Client: The target is an addiction module antidote protein of the HigA family, from Acidobacteriota.

Target sequence: MVMQEGNIQRRVRPTHPGAVLRHMLEELTTDERDQFATLTPKELAKRLGVPARAINELIHERRAMTADMAIRLSRVFKTTPDIWMNLQKAVDLWDAAQANKNQYAKLRPIAA

Starting minibinder: MSKRERVKELYEKAREVVAEEVGEEEAEKLFSEVDEEEAIEKFEEVLENRGVKIGDVELIIPELAAELIIWILLKLAA

The two are predicted to dock like this:
């Protein structure tokens, strides 16, 4: 059962999709010597049609990746939305497991 | 074990973490978009830039997996 201790045990929190996005933006901004516009969080937010606060909270991992944001990012960065949602799922499962391990250990399967 | 064999072994471990984080299907899609030898070379570059000690490399595999994801996504965006 996935709620059993000792299946696949991660030692470290999975990478939040906001951290992935933050590092991507950092790589793109290393072009400051170029005449190309640097893709700041504010400029990305404008291109995505969302408030700048949404991007700032996401890249600092204070806001979860949503399906809406995943779709918007997939269009701008030519990814699937699934990549963003799966990263969020992994971190959500980790965070829940760390916070509520004892509660989950008490749950029993219906068919058992 | 040669340095190249060690790098490849660590690369495969990082690739497994990518699959755990993004799912097998998405991981296959990501790595199908890049040349494997180029990916291994990028991975080696990341290892060297971090100055990783032998005893510590296993602790940072998830961070290295994230670096691979980022690198591939940047290549797709270009």
């Amino acid at each position: 059962m996935v709620m059993q201790e000792g299946n696949i045990q991660r030692r470290v929190r999975p990478t939040h999709p906001g951290a992935v996005l933050r590092h991507m933006l950092e790589e793109l901004t290393t072009d400051e010597r170029d005449q190309f516009a640097t893709l700041t969080p504010k400029e990305l937010a404008k291109r995505l049609g969302v408030p700048a606060r949404a991007i700032n909270e996401l890249i600092h991992e204070r806001r979860a990746m949503t399906a809406d944001m995943a779709i918007r990012l997939s269009r701008v960065f030519k990814t699937t939305p699934d990549i963003w949602m799966n990263l969020q799922k992994a971190v959500d499962l980790w965070d829940a497991a760390q916070a509520n391990k004892n509660q989950y250990a008490k749950l029993r399967p219906i068919a058992a | 074990m040669s340095k190249r064999e060690r790098v490849k072994e660590l690369y495969e471990k990082a690739r497994e973490v990518v699959a755990e984080e993004v799912g097998e299907e998405e991981a296959e899609k990501l790595f199908s978009e890049v040349d494997e030898e180029e990916a291994i070379e990028k991975f080696e570059e990341v290892l060297e830039n971090r100055g990783v000690k032998i005893g510590d490399v296993e602790l940072i595999i998830p961070e290295l997996a994230a670096e691979l994801i980022i690198w591939i996504l940047l290549k797709l965006a270009a």

Consultant: All structures and binding outcomes here are computed predictions, with nothing measured in an assay.

Client: The first trial changes the binder's glutamate 26 to serine and leucine 74 to glutamate. Glu26, in helix 2, hydrogen-bonds to target Thr80 and lies against the like-charged Asp82. Leu74, in helix 4, rests on target Met24, Glu27 and Leu28. Would these replacements be worth keeping?

Consultant: No, predicted binding declines sharply, and the binder cannot be placed with confidence. Serine may be too short to reach Thr80, and glutamate would put a charge on a largely greasy patch beside an acid, but either could be responsible. The starting design remains the parent, the best so far.

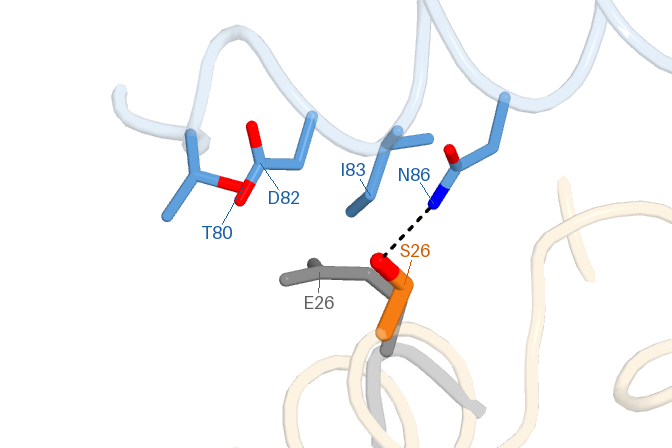
Glutamate 26 to serine near target Thr80, Asp82, Ile83 and Asn86, with the old side chain gray, the new one orange and target residues blue. Only one of the repeated predictions is pictured each time, with dashes for its possible hydrogen bonds; the text follows the consensus of the predictions, so the two can differ.

Client: Suppose we change proline 62 to alanine, in helix 4, where the proline only grazes target Val12 and Thr15. Would the binder be poorer?

Consultant: Yes, it is predicted to be poorer. Alanine settles against Val12, and binder Glu21 and Glu58 gain hydrogen bonds, but binder Ile70 loses target Met24. Proline's rigid backbone may help position the helix.

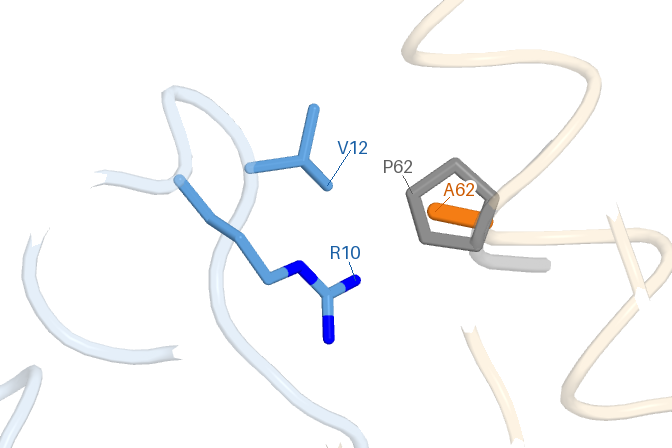
Proline 62 to alanine, with target Arg10 and Val12.

Client: Take glutamate 20 to histidine with alanine 66 to aspartate. Glu20, in helix 1, has no lasting target contact, while Ala66, in helix 4, sits on target Thr15. Does this variant bind less or more avidly than the parent?

Consultant: Less avidly, by prediction. His20 finds no partner. Asp66 hydrogen-bonds to Thr15, but binder Ile70 and Leu73 lose target Met24 and Trp84 respectively. The new bond may not repay that lost packing, though the two replacements cannot be judged separately.

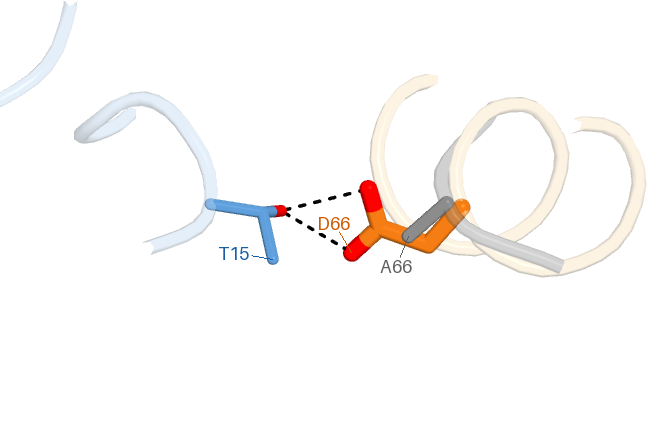
Alanine 66 to aspartate, with target Thr15.

Client: How does glutamate 58 to tyrosine look? This helix 4 residue has no stable contact with the target.

Consultant: Poor; modelled binding deteriorates. Tyrosine makes no stable contact either, so the contacts leave the loss unexplained.

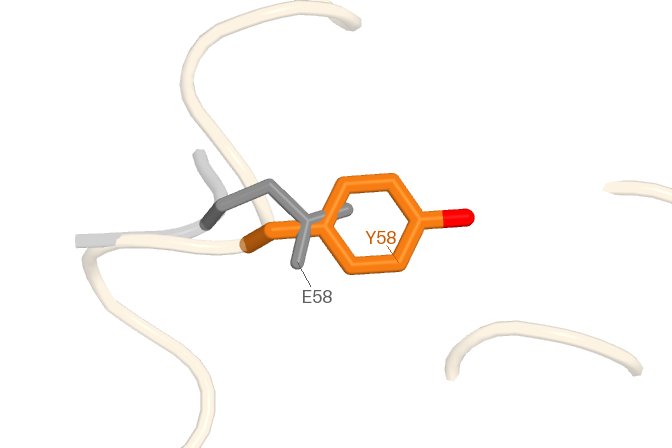
Glutamate 58 to tyrosine, with no target residue near enough to draw.

Client: Does proline 62 to tryptophan, again at that light contact with target Val12 and Thr15, improve recognition?

Consultant: No, predicted recognition worsens. The large ring spreads over target Ile8, Gln9, Arg10 and Val12, while binder Glu21 leaves target Pro14. Both a small and a large replacement add contact here yet fare worse, which suggests that the proline's shape matters more.

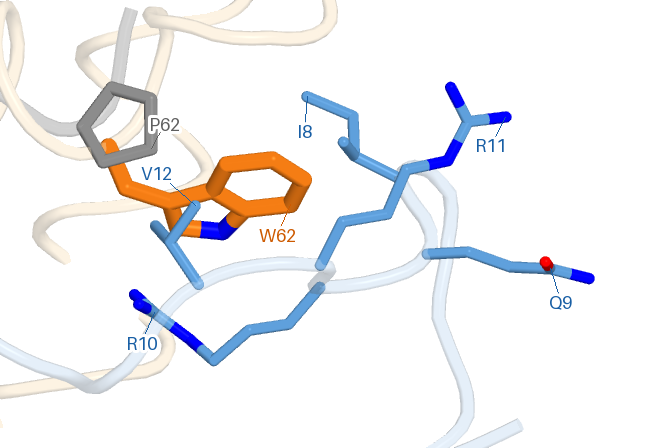
Proline 62 to tryptophan, with target Ile8 through Val12.

Client: Ile69, in the binder's helix 4, just brushes target Val20 and Leu87. Does isoleucine 69 to leucine improve or worsen binding?

Consultant: It improves predicted binding, and this becomes the parent. Leu69 packs against Leu87 and binder Glu26 gains target Ile83, although binder Leu73 loses target Thr79 and Trp84. Leucine branches farther from the backbone than isoleucine, which probably brings its greasy tip to Leu87.

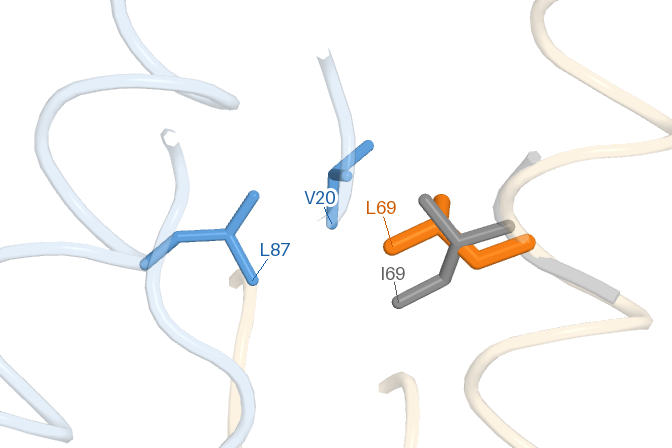
Isoleucine 69 to leucine, with target Val20 and Leu87.

Client: Would leucine 69 to isoleucine with alanine 77 to lysine be worth adopting? Leu69 now meets target Leu87, and Ala77, late in helix 4, touches the target's Phe77.

Consultant: No, computed binding falls steeply. Ile69 returns to a glancing contact, and Lys77 lies against target Leu28 and Phe77. Undoing the previous gain presumably costs something, and a charge among those nonpolar side chains may cost more.

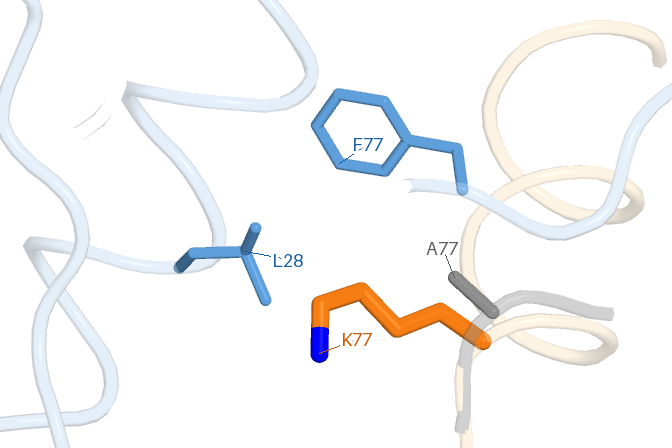
Alanine 77 to lysine, with target Leu28 and Phe77.

Client: Suppose we change glutamate 20 to asparagine and glutamate 21 to leucine, both in helix 1. In this parent Glu20 skims target Arg10, while Glu21 forms a salt bridge with it and rests on target Pro14. Is the binder poorer?

Consultant: Yes, poorer in the prediction. Leu21 keeps Pro14 but cannot form the salt bridge, and Asn20 has no steady contact. Leaving Arg10 without a polar partner here is the likely cost.

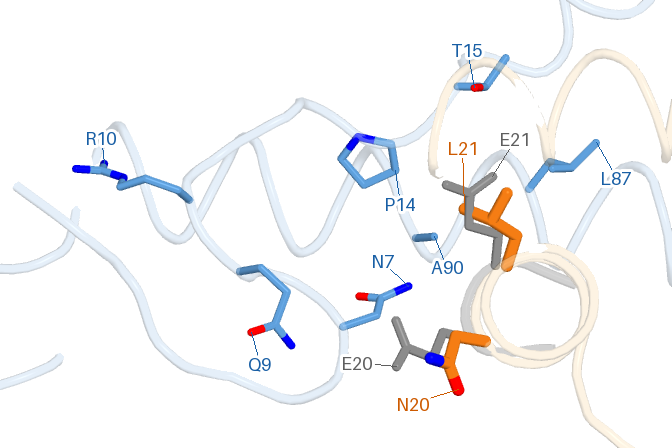
Glutamate 21 to leucine and glutamate 20 to asparagine, with nearby target residues including Arg10, Pro14 and Thr15.

Client: Consider glutamate 20 to glutamine with alanine 78 to tryptophan. Glu20 is marginally in touch with target Arg10, as is Ala78, at the binder's tail, with target Lys78. Is binding less or more avid?

Consultant: It is expected to be less avid. Trp78 reaches target Arg33 and Phe36, while Gln20 loses touch with the target. Removing an acid near Arg10 may hurt, or the bulky tail may fit poorly.

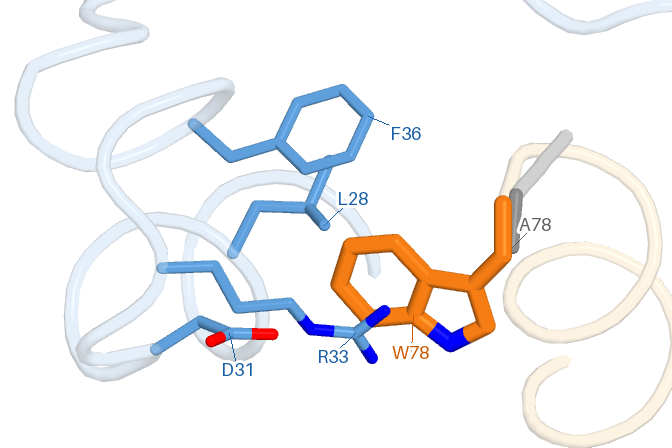
Alanine 78 to tryptophan, with target Leu28, Asp31, Arg33 and Phe36.

Client: How does leucine 74 to phenylalanine look, where the leucine nestles against target Met24, Glu27 and Leu28?

Consultant: Very poor; predicted binding deteriorates greatly. The ring keeps Glu27 and Leu28 but loses Met24. The site seems to need leucine's shape as well as its greasiness.

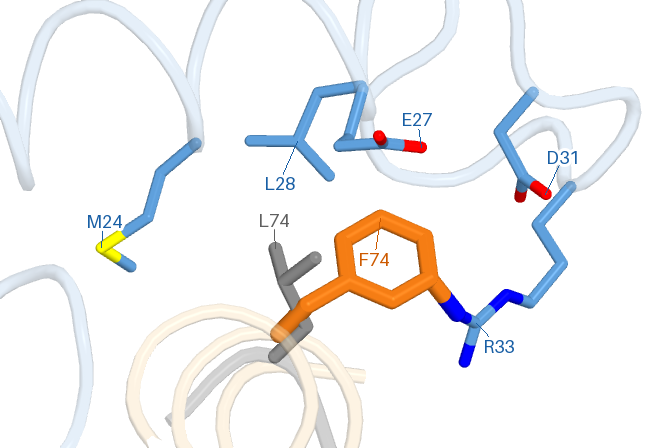
Leucine 74 to phenylalanine, with target Met24, Glu27, Leu28, Asp31 and Arg33.

Client: Does glutamate 26 to threonine with leucine 69 to valine improve recognition? Glu26 hydrogen-bonds to target Thr80 and touches Asp82 and Ile83, and Leu69 leans on target Leu87.

Consultant: No, modelled recognition worsens. Thr26 trades the Thr80 bond for one to target Asn86, and Val69 no longer reaches the target. The binder also loses Glu21's salt bridge and Leu30's contact with target Ile83, despite some new packing elsewhere. Both new side chains may simply be too short.

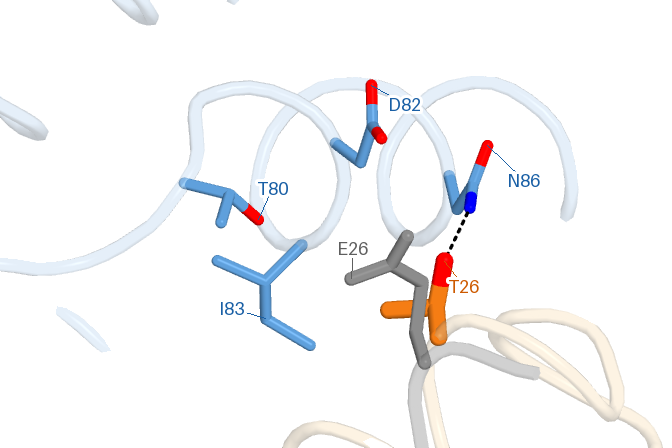
Glutamate 26 to threonine, with target Thr80, Asp82, Ile83 and Asn86.

Client: Does glutamate 26 to asparagine alone improve or worsen binding? The glutamate bonds to target Thr80 and touches Ile83, but lies close to the negative Asp82.

Consultant: It worsens predicted binding. Asparagine retains only Ile83. Glutamate's reach to Thr80 appears to be worth more than relief from the like charge.

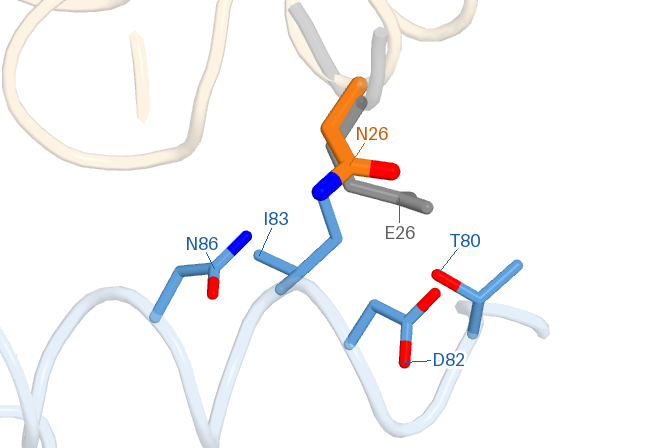
Glutamate 26 to asparagine, with target Thr80, Asp82, Ile83 and Asn86.

Client: Would lysine 53 to isoleucine with leucine 76 to alanine be worth keeping? Lys53 is in a binder loop with no regular target contact, and Leu76, in helix 4, lightly touches target Phe77 and Lys78.

Consultant: No, computed binding declines. Ile53 remains out of contact, Ala76 only grazes Lys78, and binder Leu73 gains target Ile83. These small shifts do not explain the result.

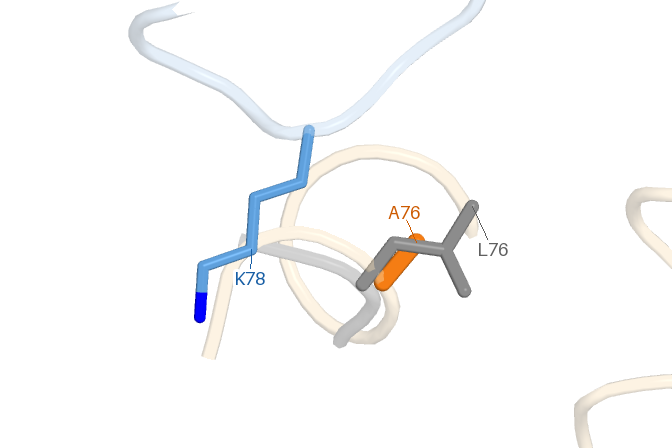
Leucine 76 to alanine, with target Lys78.

Client: Suppose we change isoleucine 70 to valine and alanine 77 to leucine. Ile70, in helix 4, sits on target Val20, His23 and Met24, and Ala77 on target Phe77. Does that make a poorer binder?

Consultant: No, a better one by prediction, and both replacements enter the parent. Val70 keeps the same partners, while Leu77 extends to target Phe36 and Lys78 as well as Phe77. Filling that aromatic corner is a plausible reason, but valine may also contribute.

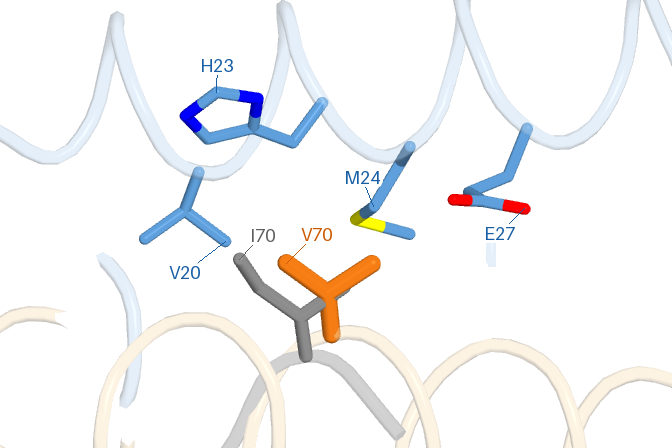
Isoleucine 70 to valine, with target Val20, His23, Met24 and Glu27.

Client: With alanine 66 to threonine, at the contact with target Thr15, is binding less or more avid than the parent's?

Consultant: About equally avid in the prediction, so alanine stays. Threonine adds a hydrogen bond to Thr15, but binder Leu69 loses target Leu87, and the two effects may cancel.

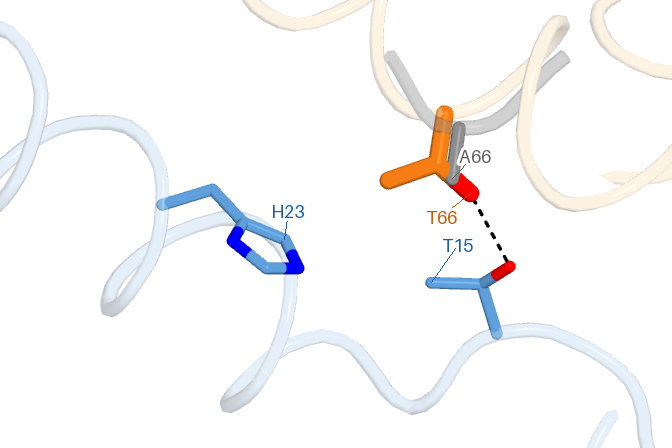
Alanine 66 to threonine, with target Thr15 and His23.

Client: How do glutamate 21 to asparagine and leucine 77 to phenylalanine look together? Glu21 has its salt bridge to target Arg10, touches Pro14 and here hydrogen-bonds to Thr15. Leu77 meets target Phe36, Phe77 and Lys78.

Consultant: Promising: predicted binding improves, and the pair is carried forward. Asn21 hydrogen-bonds to Arg10, while binder Glu20 takes over the salt bridge and adds a backbone hydrogen bond. The binder's new Phe77 keeps leucine's partners and adds target Leu28. Better pairing with the arginine and a fuller aromatic corner could each help.

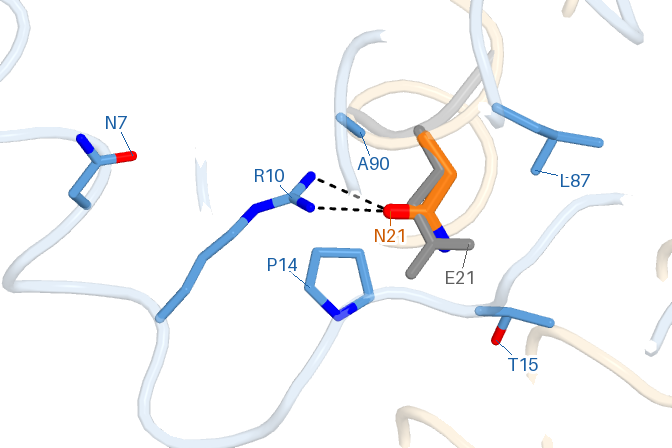
Glutamate 21 to asparagine, with nearby target residues including Arg10, Pro14 and Thr15.

Client: Does alanine 66 to proline, where alanine rests on target Thr15, improve recognition?

Consultant: No, computed recognition worsens. Proline still touches Thr15, but binder Glu20 loses its backbone bond to target Arg10, binder Glu26 its packing on target Thr80, and binder Phe77 its contact with target Leu28. A proline within the helix may bend it, disturbing distant contacts.

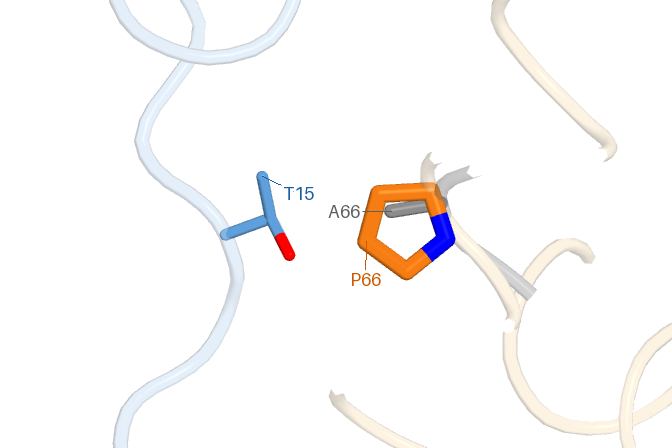
Alanine 66 to proline, with target Thr15.

Client: Does leucine 74 to tyrosine, on the patch of target Met24, Glu27 and Leu28, improve or worsen binding?

Consultant: It worsens predicted binding greatly. Tyrosine gains a hydrogen bond to target Asp31 but loses Met24, just as phenylalanine does, and binder Phe77 leaves target Lys78. An aromatic ring apparently cannot sit where leucine fits.

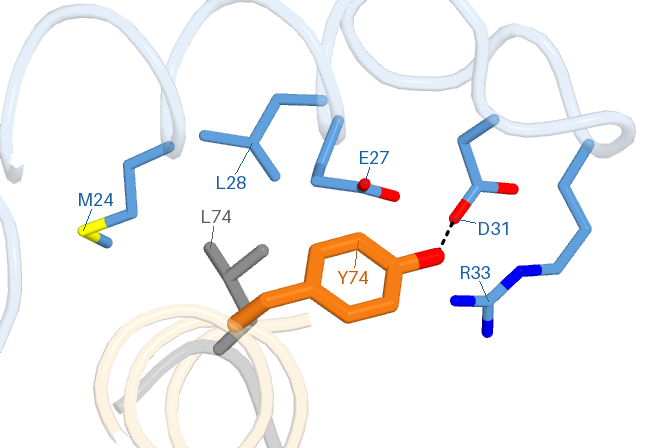
Leucine 74 to tyrosine, with target Met24, Glu27, Leu28, Asp31 and Arg33.

Client: Would the binder's phenylalanine 77 to tyrosine be worth adopting? The ring now contacts target Leu28, Phe36, Phe77 and Lys78.

Consultant: No, modelled binding drops sharply. Tyrosine keeps only Leu28 and Phe77 of the target, and binder Glu20 loses its backbone bond to target Arg10. The added hydroxyl is probably too polar or too bulky for this corner.

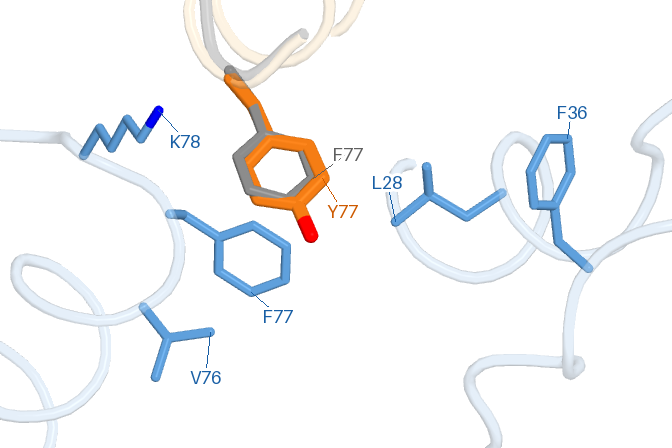
Phenylalanine 77 to tyrosine, with target Leu28, Phe36, Val76, Phe77 and Lys78.

Client: Which design is best overall?

Consultant: The one with Asn21, Leu69, Val70 and Phe77. It is predicted to bind far better than the start, with a confidently modelled interface.

Final sequence: MSKRERVKELYEKAREVVAENVGEEEAEKLFSEVDEEEAIEKFEEVLENRGVKIGDVELIIPELAAELLVWILLKLFA

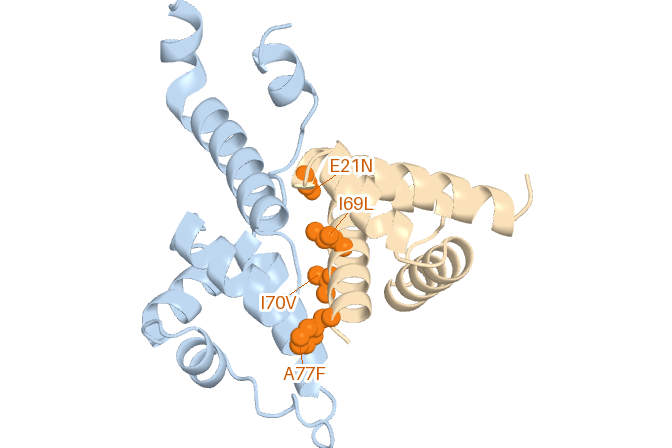
The final complex, with the target pale blue, the binder pale orange and side chains that differ from the start as orange spheres.

Client: What does this target want from a binder?

Consultant: The predictions favor a closely fitted nonpolar face on the binder's helix 4. That means Leu69 against target Leu87, Val70 against target Val20, His23 and Met24, Leu73 against target Met24, and Leu74 against target Met24, Glu27 and Leu28. Position 77 suits a large nonpolar side chain, with phenylalanine in the best design, beside target Leu28, Phe36 and Phe77. Earlier in that helix, they favor keeping Pro62 by target Val12 and a small residue, alanine or threonine, at 66 by target Thr15.

Around this face, they favor polar partners for target Arg10, here Glu20 and Asn21, and the long Glu26 reaching target Thr80. Binder Val22 and Leu30 add packing on target Leu87 and Ile83 respectively.

They argue against aromatic rings at 74, tyrosine at 77, proline at 66 and shorter residues at 26, and, less certainly, against charges on the nonpolar face. Extra contacts alone are a poor guide, since several variants gain a hydrogen bond or more packing and are still predicted to bind worse.